Changing a minibinder against a Leptolyngbya helix-turn-helix regulator

The target was a helix-turn-helix transcriptional regulator from an unclassified Leptolyngbya.

Target sequence: MPYYPSKRHWDLFDLYQEICAPVAPQTFLARWEVSYTELARLTETSRSTVGHWFATQGRSHRQPSILVCRRLAEVDLLWRYGDRLPPQLIAQWKSQQRWS

Starting binder sequence: SLEAAKKEAKELQFLMGLHANYLERQIAKLPGSEEFRAKAAEVSRRVDEAFEELKRAIEENKGVEEIRRKLNEFIDDVSELAAVVAAEEAKQ

Computed backbone of the complex, before any changes:
């Protein structure tokens, strides 16, 4: 039987929405020096898709989705506070990266 | 500044709150004694209270020192819950 969310589950969602407001790829790269290939890995997109986010004006330019921009905010948070995270959370994050 | 302190407190409240939820799920899975369940429930109650007190301190703009004190109390309570779970996991 599924769990009904507690008040704290909802409060954490509200906090998440505030602290992980969507971040543009350009803003993310101002803090983190990663390649387009690595950015594609972080966002679960392709290097070609990432290239389109930075293309100069024209029909090849694409805006990243709100989900991509929120993922970048999540990564920024985790990387700024990674050394303060409990080991179990870090292990779960690492195991998720092994999926193919 | 107050805004910087509030931002840091919200971020740490979120991260430690996620960990608190993880620990409560682990408690639900552990076949433990009545003593374990009673201790885990008491510490979980204190975690809930500290989370709400921190939320209120932030919402009411209580000042940098008060917000950091409430944040530390919350983190300490989550740390105690983690220790309770770890001790029980070591028995399994």
């Amino acid at each position: 039987m599924p769990y009904y969310p507690s008040k704290r589950h909802w409060d954490l969602f509200d906090l998440y929405q505030e602290i992980c407001a969507p971040v543009a790829p350009q803003t993310f790269l101002a803090r983190w020096e990663v390649s387009y290939t690595e950015l594609a890995r972080l966002t679960e997109t392709s290097r070609s898709t990432v290239g389109h986010w930075f293309a100069t004006q024209g029909r090849s330019h694409r805006q990243p989705s709100i989900l991509v921009c929120r993922r970048l905010a999540e990564v920024d948070l985790l990387w700024r506070y990674g050394d303060r995270l409990p080991p179990q959370l870090i292990a779960q994050w690492k195991s998720q990266q092994r999926w193919s | 500044s107050l805004e910087a302190a509030k931002k840091e407190a919200k971020e740490l409240q979120f991260l430690m709150g996620l960990h608190a939820n993880y620990l409560e799920r682990q408690i639900a899975k552990l076949p433990g004694s009545e003593e374990f369940r009673a201790k885990a429930a008491e510490v979980s109650r204190r975690v809930d209270e500290a989370f709400e007190e921190l939320k209120r301190a932030i919402e009411e703009n209580k000042g940098v020192e008060e917000i950091r004190r409430k944040l530390n109390e919350f983190i300490d309570d989550v740390s105690e819950l983690a220790a309770v779970v770890a001790a029980e996991e070591a028995k399994q």

All structures and outcomes here were computed, and none was measured in a laboratory.

The first variant, L18→F with H19→I, scored far above the starting binder. In binder helix 1, H19 had rested on target P86, whereas isoleucine also reached L85 and L89, and binder Y22 gained contact with L89 too. Position 18 only grazed target L12 before and after. A nonpolar side chain meeting the target's leucines is a plausible explanation, although neither change was tested alone. This variant became the template.

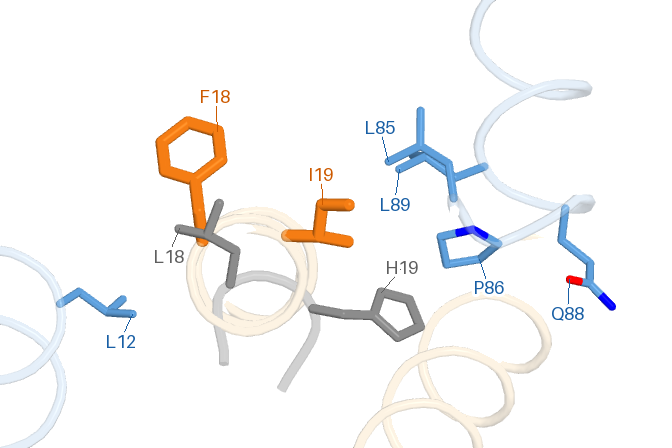
H19→I and L18→F near target L12, L85, P86 and L89, with old side chains gray, new ones orange and target residues blue. In every panel, a dashed line is a polar contact in that particular model; the discussion ignores those that don't recur across predictions.

F14→Y with V47→E was predicted to strengthen binding. Tyrosine kept the phenylalanine's contacts with target L12, L15, Y16, I19 and L77. In binder helix 2, V47 had hardly reached target R8, but glutamate formed a salt bridge with it, while binder N21 and E24 lost their bonds to that arginine. R8 thus traded partners, leaving the source of the gain unclear. Both changes were carried forward.

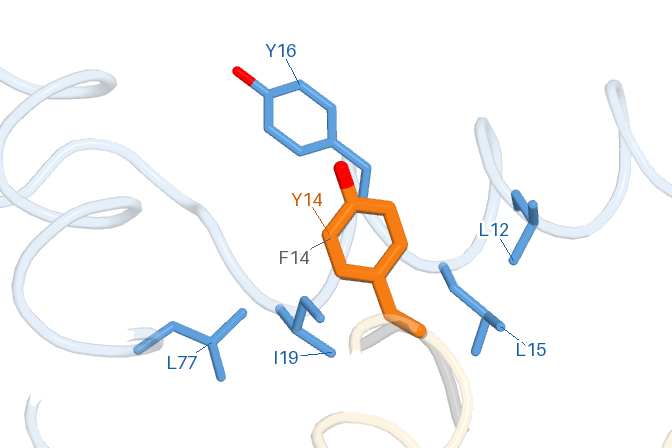
F14→Y beside target L12, L15, Y16, I19 and L77.

The combination of M16→Y and I19→F ranked better than the template. Position 16 moved from target R84 to P86 and L89, and position 19 from L85, P86 and L89 to Q88 and L89. Binder Y14 exchanged target L77 for W93, and binder L15 picked up L77 and L89. The rings may have helped by covering the nonpolar surface around L89 and reseating the helix. This became the new template.

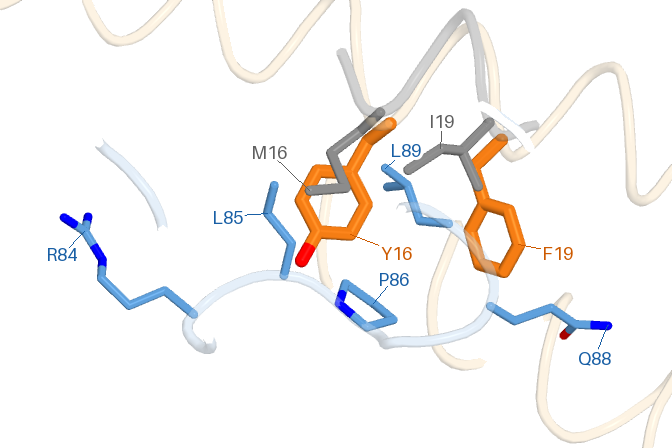
M16→Y and I19→F near target R84, L85, P86, Q88 and L89.

E47→L with E52→D made no appreciable difference to predicted binding, so the template stayed. Aspartate preserved the salt bridge from position 52 to target K7. Leucine gave up the bridge to target R8, but binder N21 and E24 bonded to that arginine again, which probably compensated.

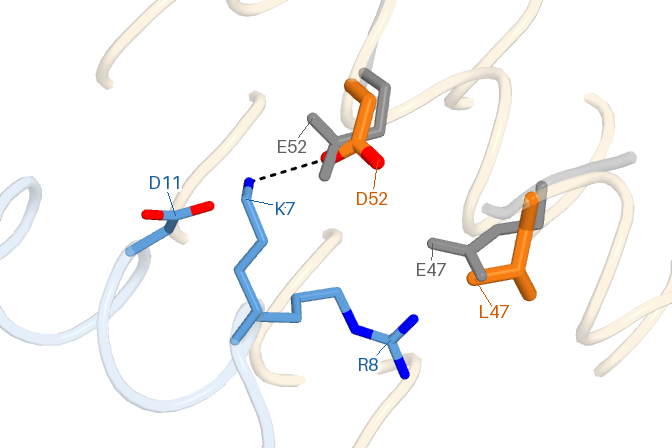
E52→D and E47→L beside target K7, R8 and D11.

G17→S with F51→L was predicted to destabilize the complex severely. Binder F51 had lain against target R8, D11 and L12, while the smaller leucine found no lasting contact. Salt bridges from binder E47, D48 and E52 also disappeared. Serine, like glycine, only brushed the target. The ring may have held helix 2 in place, though the serine could also have contributed to the loss.

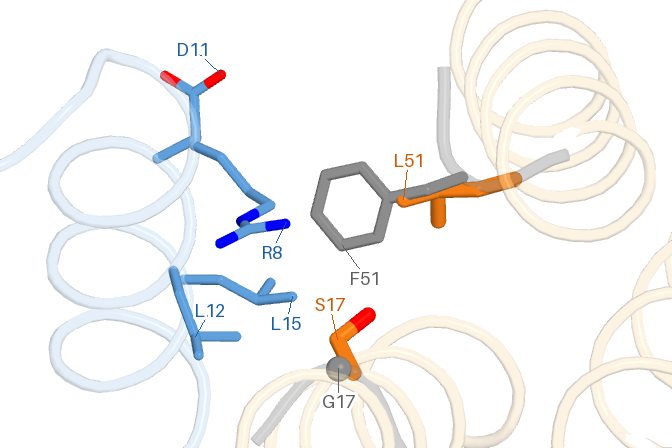
F51→L and G17→S near target R8, D11, L12 and L15.

With Y14→D and E47→D, the design scored below the template. D47 still paired with target R8. D14 made a hydrogen bond to the backbone of target Y16 but lost the tyrosine's contacts with L12 and W93, and binder F18 left target Q92 and Q96. A short, charged side chain probably suited this largely nonpolar site poorly, even with the new bond.

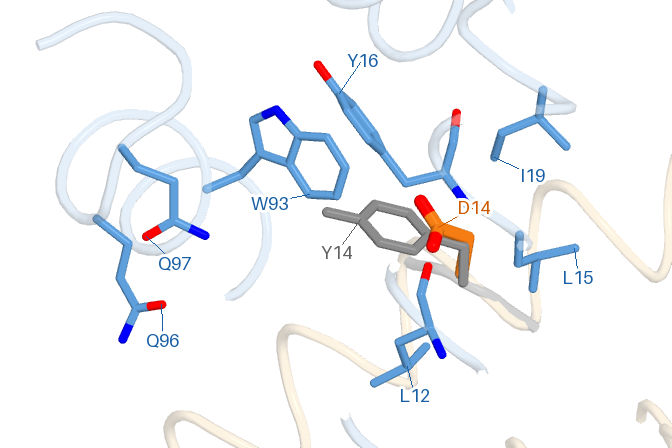
Y14→D among target L12, L15, Y16, I19 and W93.

E11→K together with L15→Y was expected to reduce affinity sharply. The variant could not be placed reliably on the target, so its contacts were unknown. Binder E11 had formed a salt bridge with target R80 and a hydrogen bond with Y81, and binder L15 had nestled among target L77, L85, L89 and W93. Lysine might repel R80, and tyrosine might crowd the leucine's site; either could have been enough.

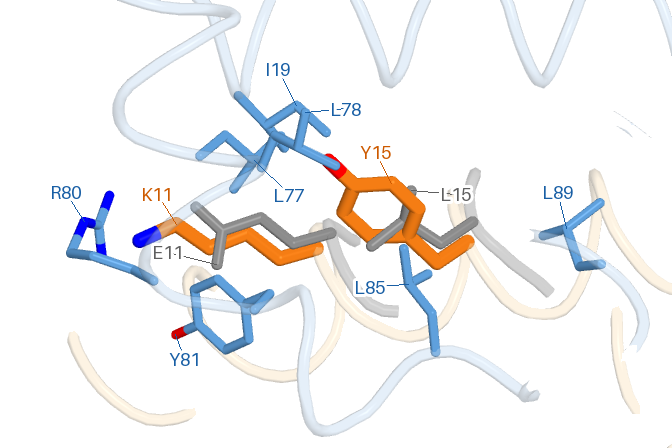
L15→Y and E11→K near target I19, L77, R80, Y81, L85 and L89.

Y22→I with F51→E ranked far worse, and the binder shifted on the target. Y22 had touched target Q88 and Q92 and hydrogen-bonded to Q88, whereas isoleucine lay against W93 and Q96. E51 scarcely met target R8 despite their opposite charges. Binder Y14 and L15 both lost target W93. Removing a ring from each helix may have loosened the whole arrangement.

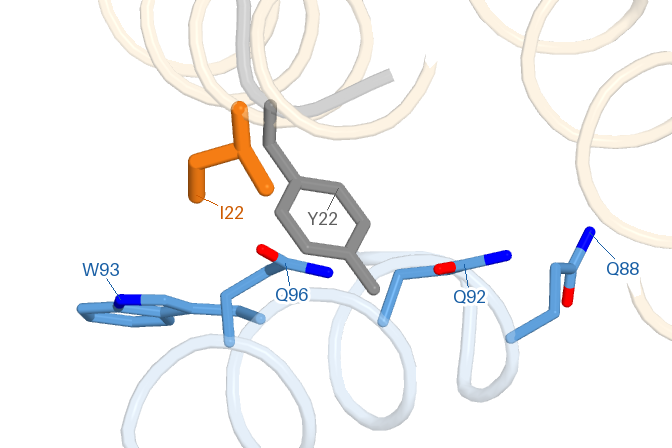
Y22→I near target Q88, Q92, W93 and Q96.

A variant carrying N21→K and F51→L scored far below the template. Leucine again failed to keep hold of the target. Binder N21 had made only glancing contacts, and lysine brought a positive charge close to target R8. Repeated losses without F51 pointed to the value of its ring, but charge repulsion offered a second explanation here.

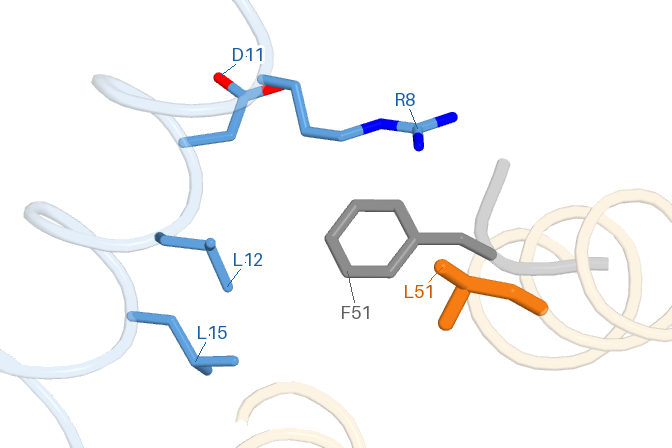
F51→L beside target R8, D11, L12 and L15.

Y14→F with L15→K was predicted to weaken binding greatly, and no dependable bound structure emerged. Phenylalanine had occupied position 14 in earlier designs that docked, making lysine the likelier cause. Burying its charge among target L77, L85, L89 and W93 would cost it the surrounding water without offering an acidic partner.

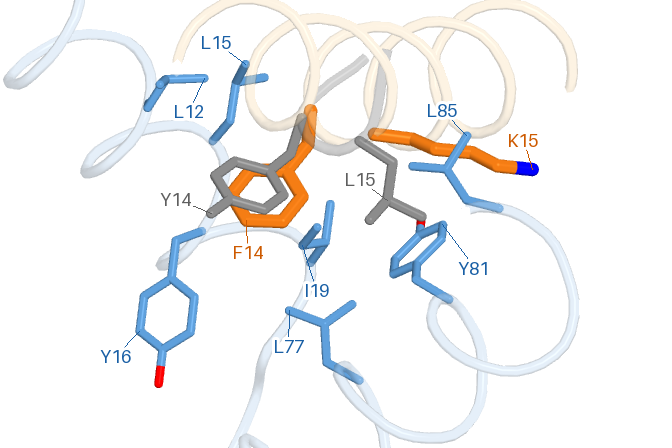
Y14→F and L15→K near target L12, L15, Y16, I19, L77, Y81 and L85.

K10→E with F18→Y ranked worse than the template. Binder K10 had formed a salt bridge with target E18, and glutamate replaced that attraction with neighboring negative charges. In the template, binder F18 lay against target Q92, W93 and Q96; tyrosine lost Q92 but added a hydrogen bond to Q96. The charge reversal seemed the more likely liability, although the pair could not be separated.

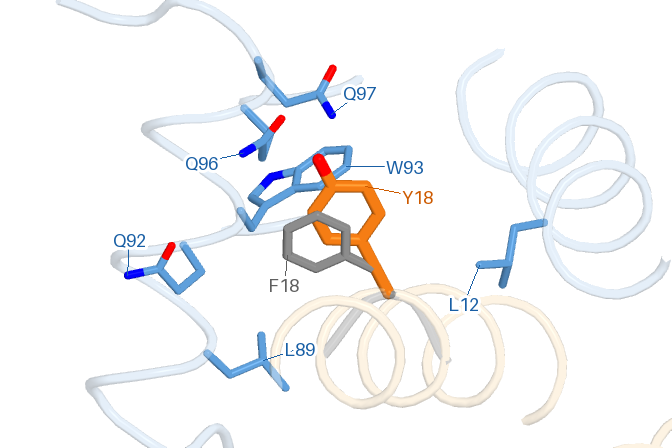
F18→Y near target Q92, W93 and Q96.

Introducing F18→I and K55→F was expected to reduce affinity substantially. Isoleucine only skimmed target L12 and W93, giving up the ring's broad contact, and binder Y22 lost its hydrogen bond to target Q88. F55 touched target D11 and L15 but could not keep the lysine's salt bridge to D11. Position 18 may have needed a ring's reach, though the added bulk at 55 could also have hurt.

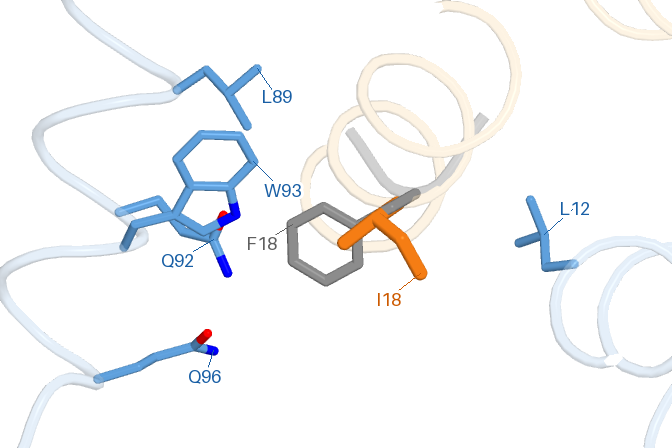
F18→I near target L12, Q92, W93 and Q96.

L15→D with K55→E scored far below the template and gave no trustworthy docked structure. Aspartate would put a charge into the nonpolar site that binder L15 had filled, and glutamate at 55 would face the acidic target D11. Both looked unfavorable, but the result fit a pattern: every replacement of binder L15 had come with an uncertain placement.

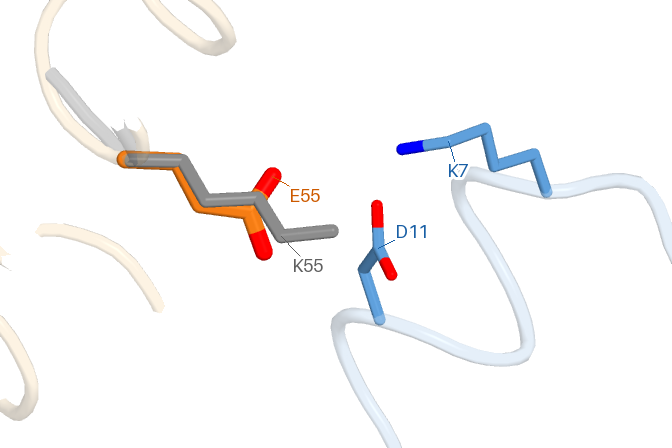
K55→E beside target K7 and D11, with the variant laid onto the template's pose.

E8→N with Y14→W was predicted to destabilize the complex markedly. Asparagine hydrogen-bonded to target Y81 but lost the glutamate's salt bridge to R84. Tryptophan kept most of the tyrosine's neighbors, swapped target W93 for L77 and bonded to the backbone of target L12. Meanwhile, binder L15 and Y16 both lost target L89. The larger ring may have nudged helix 1 out of place, with the missing bridge adding to the cost.

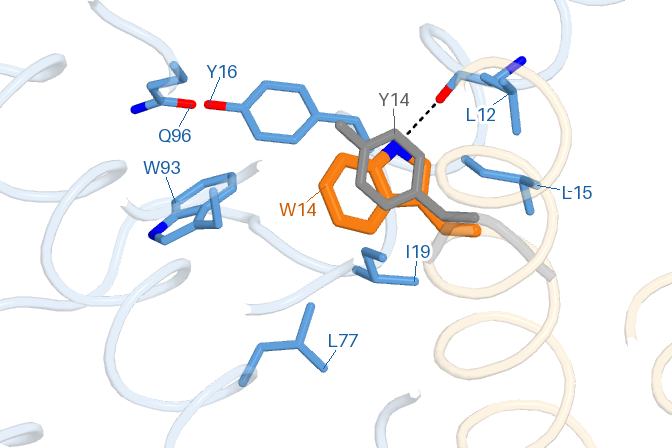
Y14→W among target L12, L15, Y16, I19, L77 and W93.

E52→K with K55→M ranked about level with the template, which was retained. K52 made no persistent contact, and M55 simply rested on target D11. The salt bridges to target K7 and D11 vanished, but so did the repulsions between binder E52 and target D11 and between binder K55 and target K7. These effects may have canceled, or this edge of the interface may have mattered little.

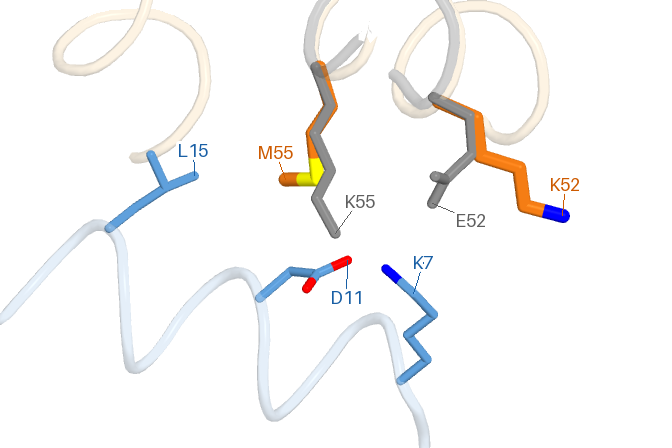
K55→M and E52→K near target K7, D11 and L15.

For K10→M with L12→W, the prediction was much weaker binding. Methionine stayed on target L15 but lost the salt bridge to E18. Binder L12 had touched target Y81, and tryptophan extended to R84 and L85 as well. Yet binder L15 and Y16 lost target L89, and binder F18 lost Q92. The extra bulk may have gained local contact at the expense of packing farther along the helix.

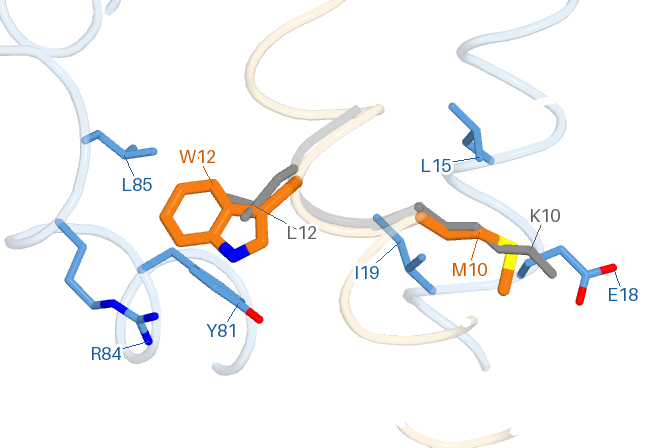
K10→M and L12→W near target L15, E18, Y81, R84 and L85.

The best design was the template set by the third variant, which differed from the start by F14→Y, M16→Y, L18→F, H19→F and V47→E. It ranked far better than the starting binder, and its interface was predicted with confidence.

Final binder sequence: SLEAAKKEAKELQYLYGFFANYLERQIAKLPGSEEFRAKAAEVSRREDEAFEELKRAIEENKGVEEIRRKLNEFIDDVSELAAVVAAEEAKQ

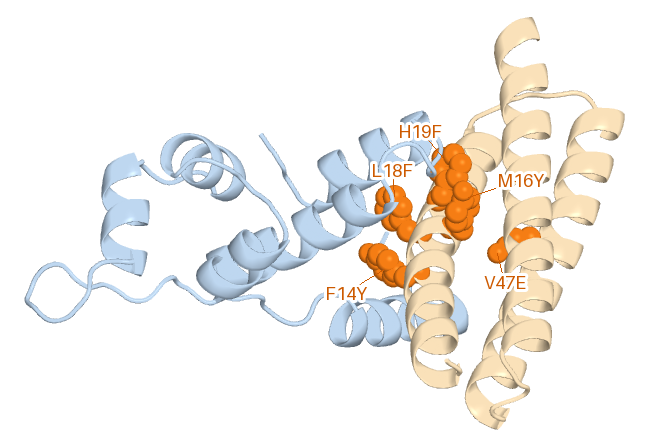
The whole final complex, with the target pale blue, the binder pale orange and side chains that differ from the start as orange spheres.

For this target, the predictions favor a nonpolar core on binder helix 1: leucine at 15 against target L77, L85, L89 and W93, and tyrosine or phenylalanine at 14 against target L12, L15, Y16 and I19. They also favor rings at binder positions 16, 18, 19 and 22 along the target stretch from P86 to Q96, and phenylalanine at 51 over target R8, D11 and L12. Around this core, the favored design pairs binder E8, K10 and E11 with target R84, E18 and R80, respectively. Binder positions 47, 52 and 55 appear more tolerant.

The predictions argue against charge at binder positions 14 and 15, tryptophan at 12 or 14, losing the rings at 18, 22 or 51, and reversing the charges at 10 or 11. Because every change was tried in a pair, each preference for an individual position remains an inference.